Substitutions in a minibinder against ribosomal protein L5

The target is ribosomal protein L5 from Candidatus Micrarchaeum acidiphilum ARMAN-2: MAAKKDKQKNHMRDIRVDKLVLNIGTGSESQPQENAKRLLTLITGRKPADSIAKRRNPTFKISKGNKIGAFVTIRGSAADELFKKLAGAVDNKVKESSLTNNTLNFGIKEYIDISGIKYDPKIGMLGMNVNVAFRRRGGARVAIKKRANGRIKASHKIIGPKELEEMLKEKYNIQVGAVQ

The starting design is a three-helix minibinder of 70 residues: DESEKLLEQFYQQLLVMLQIAEEDDDDEDTDLMFQGLVKQYKNKPFSGDNKKLFEDLLEYMEEKFEEARQ

Predicted structure:
């Protein structure tokens, strides 16, 4: 009983943030693009990359090669610390639909909701998308090209939405359900 | 209009994932993020022509992710 309970508890605690992507879409306008990059640098302390359109899209008035947003990819303990801060911006509440296998995707409507970030009139008000990937501790990161061989066993590496929800409640005090 | 905004958010996020997959070392996390976003947005209420555009964008992105895996 106690040993089995300890294994279950360790299993949940072995789930960690592996990668966090913070991104802001700006369309093809140059001034919002620079403001988005400034905001991402302020939040993350890292140099953002430009999102580049891969083809023309007349519906969104985008030409191939246009800069249409910016993003930062963060891994390791820095990603965990930032995740806690960003989750706080949504009051530690996320929708059930935001959880999928190994992933949590949510948006922050206004960056001023992020702890320690003040409104900057030069940037204006922007929102952002947060994409988080979780991984079991001790699991090997498998290259997408290697994974094409079918080496990944779902039961060993996949973290389903229900397990992820339980982990989020226990480890991060994040509530999963309808948000207003 | 709301449907158009959802589609723009979808396009932007998937493009970021594709760019990471093409420029970063291959990454199972990026593939899982892509799949998660697709599942999340399939449940959104796209209307009219935006539903067709969503399906076209999805087909395009699936093709590009497959190319990135080679």
């Amino acid at each position: 009983m106690a040993a089995k309970k300890d294994k279950q508890k360790n299993h949940m605690r072995d789930i960690r943030v592996d990668k966090l992507v913070l991104n802001i879409g700006t369309g093809s306008e140059s001034q919002p693009q620079e403001n988005a990059k400034r905001l991402l640098t302020l939040i993350t302390g890292r140099k953002p990359a430009d999102s580049i359109a891969k083809r023309r899209n007349p519906t969104f008035k985008i030409s191939k090669g246009n800069k249409i947003g910016a993003f930062v990819t963060i891994r390791g303990s820095a990603a965990d610390e930032l995740f806690k801060k960003l989750a706080g911006a949504v009051d530690n509440k996320v929708k059930e639909s935001s959880l999928t296998n190994n992933t949590l995707n949510f948006g922050i409507k206004e960056y001023i909701d992020i702890s320690g970030i003040k409104y900057d009139p030069k940037i204006g008000m922007l929102g952002m998308n947060v994409n988080v990937a979780f991984r079991r501790r001790g699991g090997a990161r498998v290259a997408i090209k290697k994974r094409a061989n079918g080496r990944i066993k779902a039961s060993h590496k996949i973290i389903g939405p229900k397990e992820l929800e339980e982990m989020l409640k226990e480890k991060y005090n994040i509530q999963v359900g309808a948000v207003q | 209009d709301e449907s158009e905004k959802l589609l723009e958010q979808f396009y932007q996020q998937l493009l970021v994932m594709l760019q990471i997959a093409e420029e970063d070392d291959d990454d199972e996390d990026t593939d899982l993020m892509f799949q998660g976003l697709v599942k999340q947005y399939k449940n959104k209420p796209f209307s009219g022509d935006n539903k067709k555009l969503f399906e076209d964008l999805l087909e395009y992105m699936e093709e590009k992710f497959e190319e990135a895996r080679q």

Binder helices 1 and 2 lie across a sheet where the target's Val21 and Phe71 sit among polar residues such as Lys19 and Asn131. Helices 1 and 3 meet the target segment from Lys54 to Phe60, while an acidic stretch leading into helix 2 faces basic target residues and the loop carrying Ile144. Every verdict on binding here is calculated from the interface of a predicted structure, and nothing is measured. Each design is made from and compared with the template, the best design so far.

The first design, Tyr11→Leu/Met17→Tyr/Arg69→Trp, is predicted to be strongly deleterious. In the template, Tyr11 rests against target Phe60 and Ile62, Met17 against target Val21 and Asn131, and Arg69 against target Ile144. The altered binder cannot be placed reliably, so the damage cannot be traced to any one site.

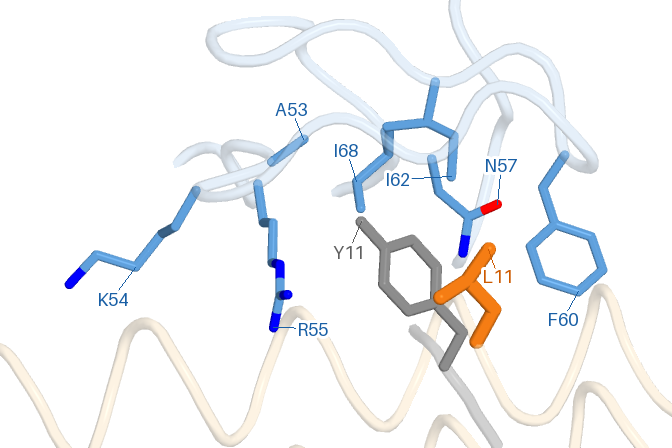
Tyr11→Leu near target Phe60 and Ile62, with the old side chain gray, the new one orange and target residues blue. These views use one predicted model apiece and draw its polar contacts as dashes; only those that persist from model to model count as bonds in the text.

Glu8→Val/Asp31→Tyr/Gln70→Trp is predicted to be deleterious. Val8 and Tyr31 keep their predecessors' target partners, Phe60 and Ile144, and Trp70 newly reaches target Ala148. Among other shifts, binder Met17 leaves target Val21 and binder Asp56 loses its salt bridge to target Arg55, which may outweigh the gains.

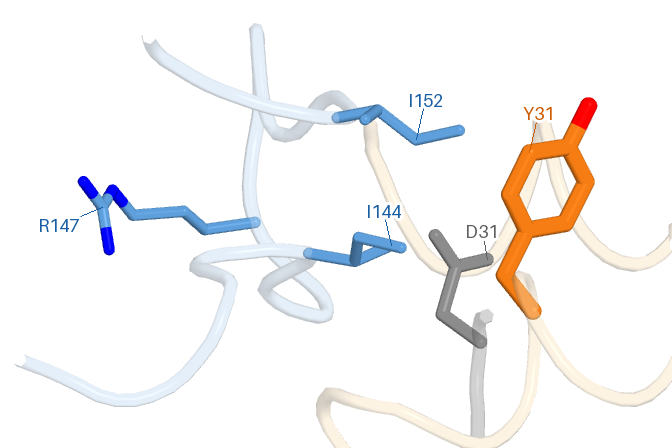
Asp31→Tyr beside target Ile144, Arg147 and Ile152.

On its own, Tyr11→Leu is predicted to be deleterious. Leucine still touches target Phe60 and Ile62, but binder Asp56 and Tyr60 both lose hold of target Arg55. The larger tyrosine may help keep this target segment against helix 3.

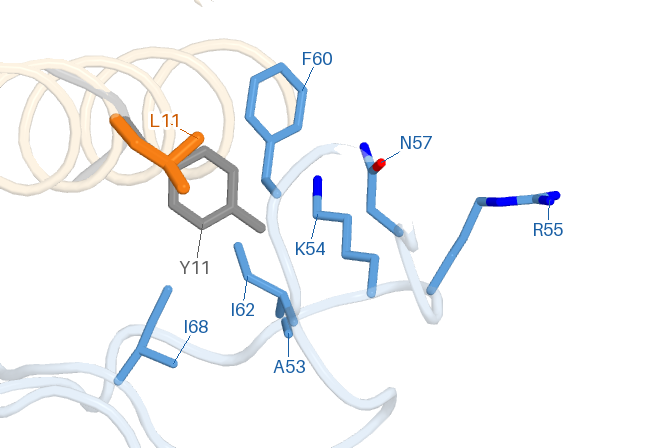
Tyr11→Leu among target Arg55, Phe60 and Ile62.

Val16→Leu is predicted to be strongly deleterious. The valine sits against target Asn23 and Phe71, and with leucine there is no dependable model of the complex. There is probably too little room between helix and sheet for the longer side chain.

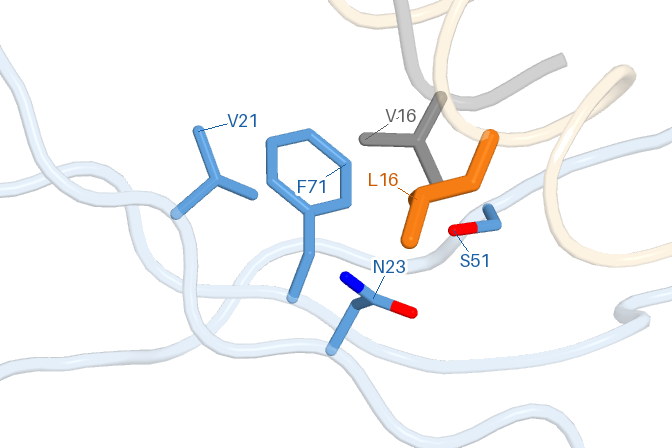
Val16→Leu facing target Val21, Asn23 and Phe71.

For Thr30→Trp/Met33→Tyr, the predicted effect is strongly deleterious. Binder Thr30 hydrogen-bonds to target Lys19, and binder Met33 lies across target Lys19, Val21 and Asn131 to Ala133. The new binder's position is uncertain, perhaps because rigid rings cannot fit where a small polar group and a flexible chain do.

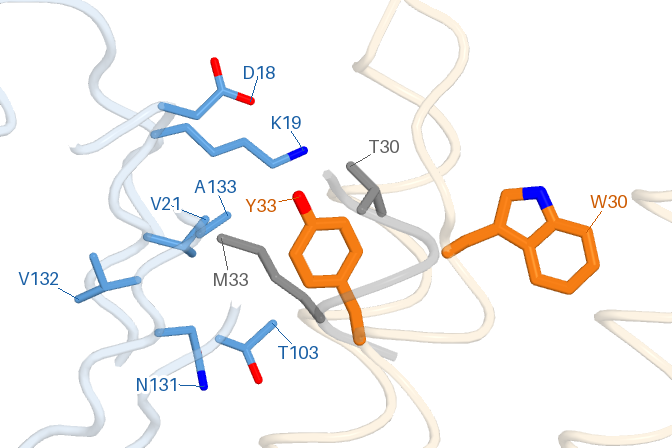
Thr30→Trp/Met33→Tyr over target Lys19, Val21 and Asn131.

Gln12→Glu/Glu28→Gln/Leu57→Ile is predicted to be strongly deleterious. The template's Gln12 touches target Gly25 and hydrogen-bonds to Ser51, its Glu28 pairs backbone to backbone with target Val142, and its Leu57 only grazes the target. No trustworthy complex emerges to show which change matters.

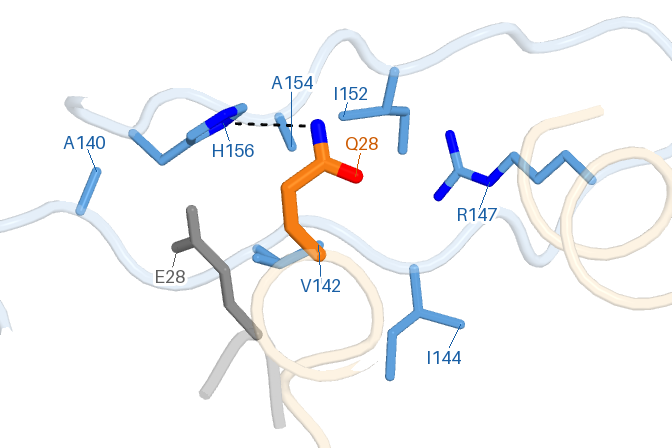
Glu28→Gln near target Val142, Arg147 and Ile152.

Next, Tyr11→Phe/Asp31→Gln is predicted to be strongly deleterious. It removes a hydroxyl near target Phe60 and Ile62 and a negative charge beside target Ile144. These modest changes leave the binding arrangement unresolved, and the old contacts do not explain so large an effect.

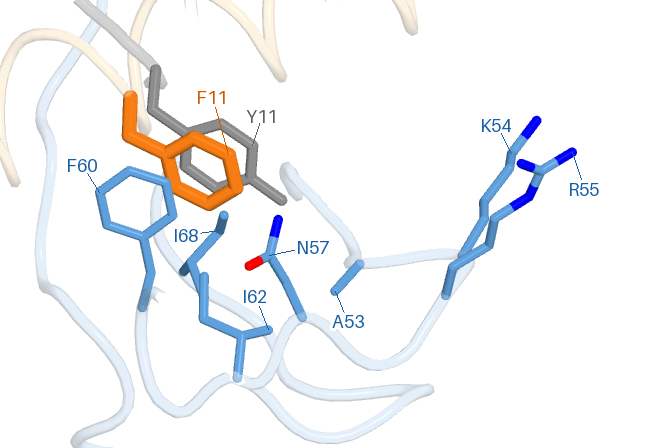
Tyr11→Phe beside target Arg55, Phe60 and Ile62.

Leu15→Phe/Leu37→Trp is predicted to be deleterious. Phe15 adds target Ala53 and Arg55 to the leucine's partners, Lys54 and Ile68, while Trp37 keeps target Asn105 and hydrogen-bonds to it and Asn131. However, binder Gln13 loses its hydrogen bond to target Asn131, and binder Met17 comes off target Val21 and Asn131. The extra bulk seems to unseat helix 1 from the sheet.

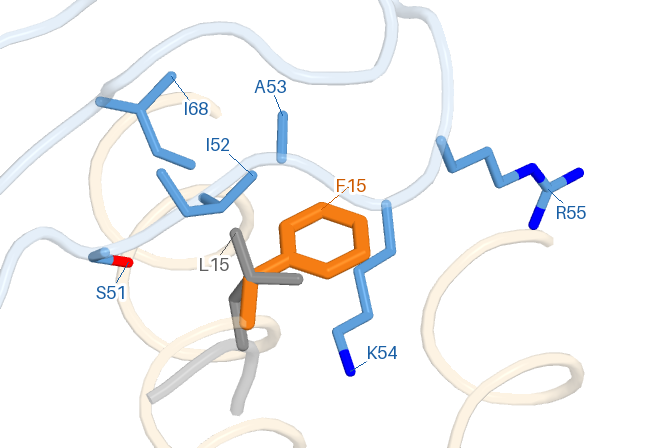
Leu15→Phe against target Ala53, Lys54, Arg55 and Ile68.

Leu15→Glu is predicted to be beneficial, and this design becomes the template. Glutamate keeps the contact with target Ile68 but no longer packs against Lys54. Elsewhere, binder Asp27 gains a salt bridge to target Arg141, and binder Lys44 is no longer close to the like charge of target Lys95. An acid may suit this lysine- and arginine-bearing edge better than leucine or phenylalanine does.

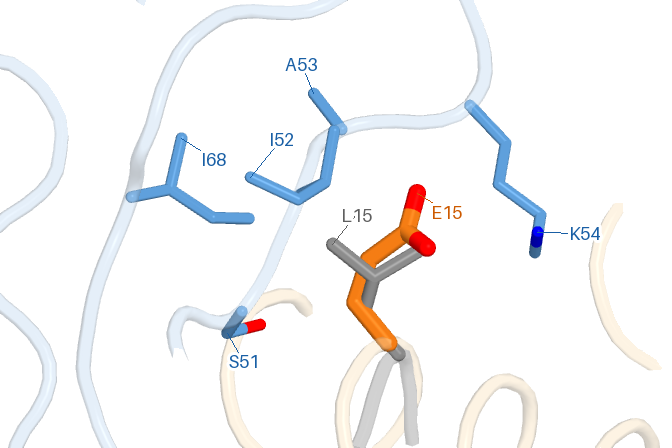
Leu15→Glu near target Lys54 and Ile68.

Leu37→Ile/Leu53→Ile is predicted to be beneficial and is carried forward. Binder residue 37 largely withdraws from target Asn105, and residue 53 keeps target Thr59 but gives up Phe60. Contacts are only lost, so they do not explain the improvement.

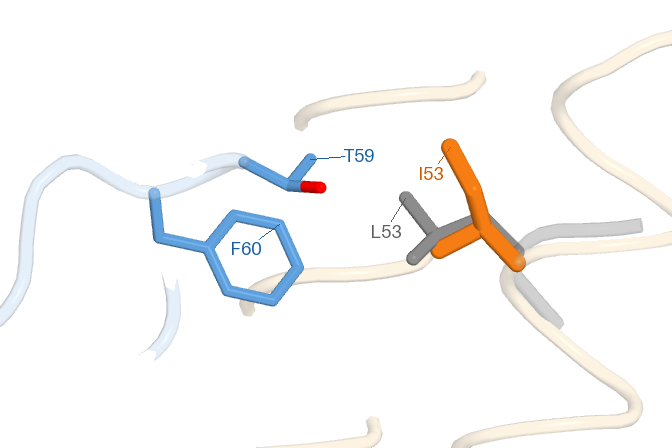
Leu53→Ile beside target Thr59 and Phe60.

For Leu7→Ala, the predicted effect is deleterious. Alanine still reaches target Phe60, but binder Leu57 loses that ring and binder Tyr11 loses target Ile68. Leucine's bulk probably supports the surrounding hydrophobic cluster.

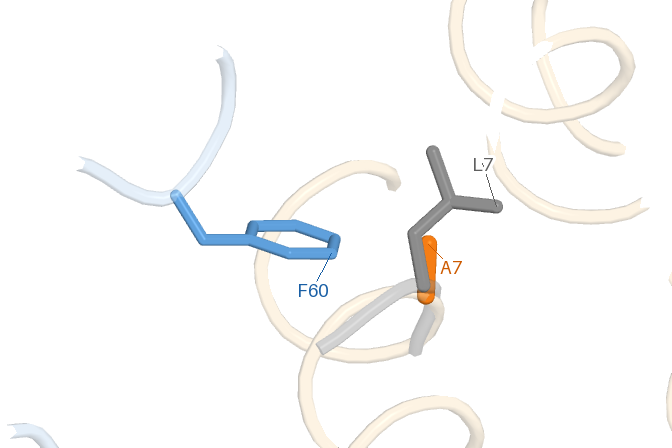
Leu7→Ala facing target Phe60.

Glu8→Leu/Met33→Leu/Asn43→Ala is predicted to be beneficial, giving a new template. Leu8 offers target Phe60 a hydrocarbon in place of an acid. Leu33 stays on target Asn131 to Ala133 while trading Lys19 and Val21 for Thr103, and binder residue 43 makes no persistent contact in either form. Either leucine could help, but neither is tested alone.

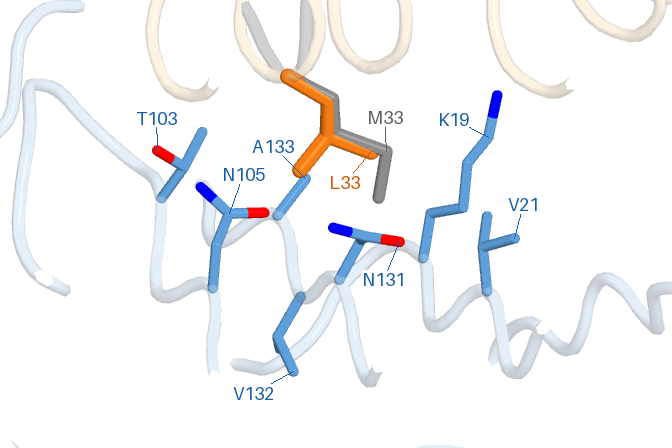
Met33→Leu over target Thr103, Asn131, Val132 and Ala133.

Leu7→Arg is predicted to be deleterious. Contact with target Phe60 persists, so the contacts give no clear cause. Taken with the alanine result, this suggests that leucine's size and nonpolar character both matter.

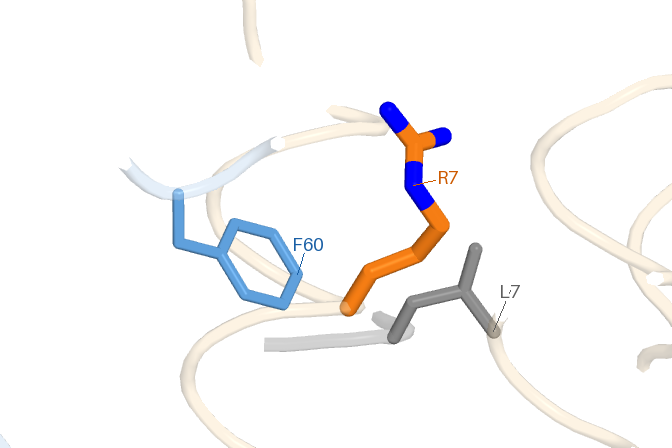
Leu7→Arg beside target Phe60.

The combination Leu7→Tyr/Ile20→Met/Glu28→Gln is predicted to be deleterious. Tyr7 stays on target Phe60, but binder Tyr11 loses it. Met20 keeps target Val21 and exchanges Phe71 for Lys19, while Gln28 lets go of target Ile144. Any of these losses could contribute.

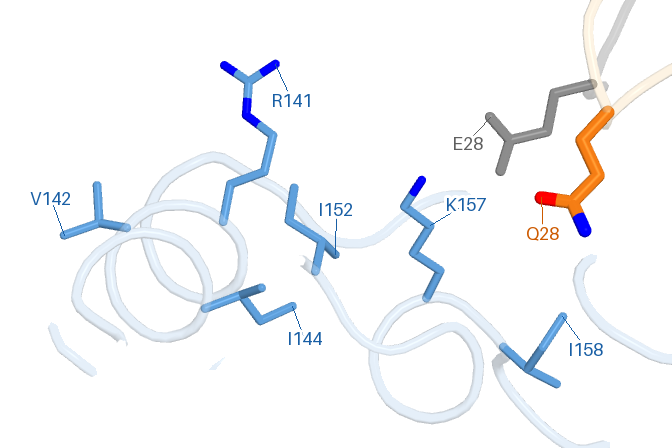
Glu28→Gln near target Arg141, Val142 and Ile144.

Leu8→Ile is predicted to be neutral, so the template keeps leucine. Both isomers lie against target Phe60, which appears indifferent to their branching.

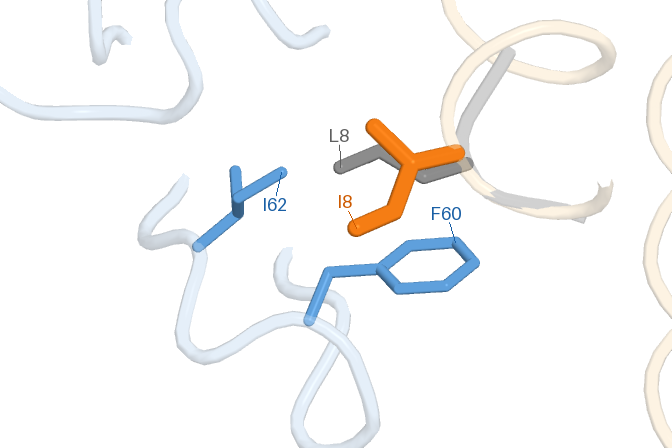
Leu8→Ile beside target Phe60 and Ile62.

Lys39→Glu/Gln40→Lys is predicted to be beneficial and joins the template. Glu39 retains the contact with target Thr100, and Lys40 hydrogen-bonds to the backbone of target Asn105, a residue the glutamine only brushes. Farther off, binder Asp26 gains a salt bridge to target Lys19 and a backbone hydrogen bond to Ile144, and binder Glu28 pairs with target Arg147, though binder Asp29 loses target Arg75. The gain may reflect this wider polar network, and neither substitution can be credited alone.

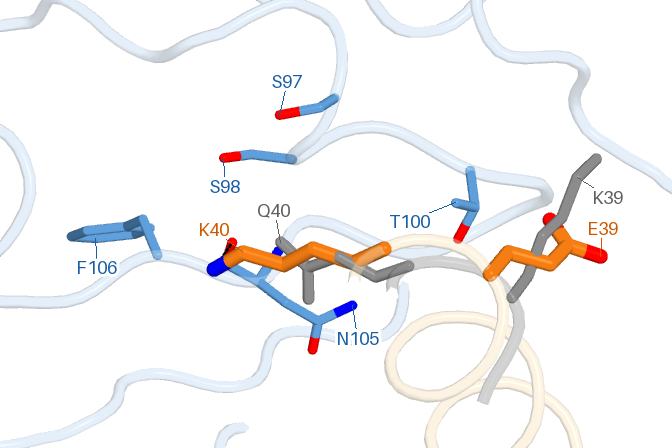
Lys39→Glu/Gln40→Lys near target Ser97, Thr100 and Asn105.

Asp49→Glu/Lys64→Glu/Ala68→Ile is predicted to be neutral and is not kept. Glu64 newly reaches target Lys54 and forms a salt bridge with Arg55, while Glu49 and Ile68 have no lasting target contact. Losses elsewhere, including binder Leu7 from target Phe60, may cancel the gains.

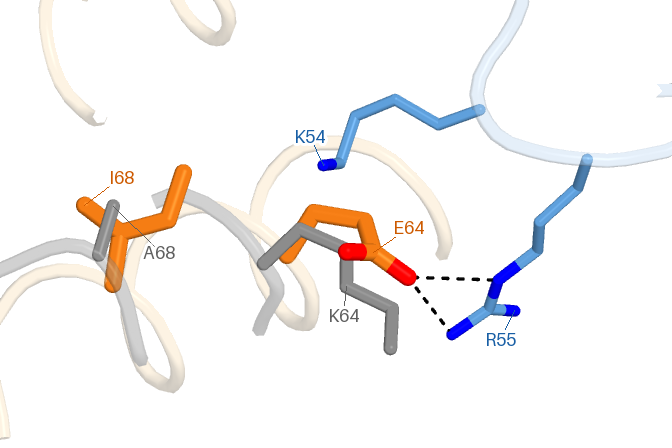
Lys64→Glu/Ala68→Ile with target Lys54 and Arg55.

Alone, Asp49→Glu is predicted to be neutral, and the template stands. The charge is unchanged, and neither side chain engages the target.

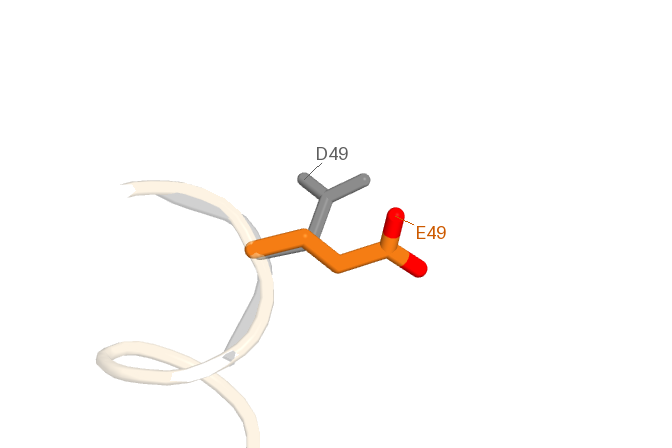
Asp49→Glu, with no target residue near enough to draw.

The best design carries Glu8→Leu/Leu15→Glu/Met33→Leu/Leu37→Ile/Lys39→Glu/Gln40→Lys/Asn43→Ala/Leu53→Ile. Its interface is modelled with confidence, and it is predicted to bind far better than the starting design.

Its sequence is: DESEKLLLQFYQQLEVMLQIAEEDDDDEDTDLLFQGIVEKYKAKPFSGDNKKIFEDLLEYMEEKFEEARQ

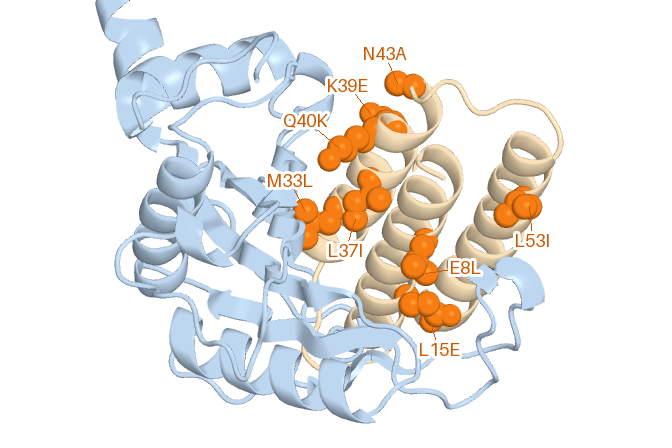
The final complex, with the target pale blue, the binder pale orange and side chains that differ from the start as orange spheres.

Against this target, the predictions favor a hydrophobic cluster around target Phe60, built from binder Leu7, Tyr11, Leu57 and leucine or isoleucine at position 8. On the sheet they favor a small valine at binder position 16, with nonaromatic Met17, Ile20 and Leu33 nearby and hydrogen bonds from Gln12, Gln13, Gln19 and Thr30. Around this core they favor acids facing the target's basic residues: binder Glu15 and Glu22 by target Lys54, and binder residues 26 to 29 by target Lys19, Arg135, Arg141 and Arg147. The binder pairs Glu39/Lys40 and Ile37/Ile53 are also favored.

The predictions argue against lengthening binder Val16, replacing Tyr11 with leucine, and shrinking or charging Leu7. Aromatic residues at binder positions 15, 17, 30, 33 and 37 also look unfavorable, though each appears only in combination. New contacts seem to be worth little when they come at the cost of helix 1's fit against the target.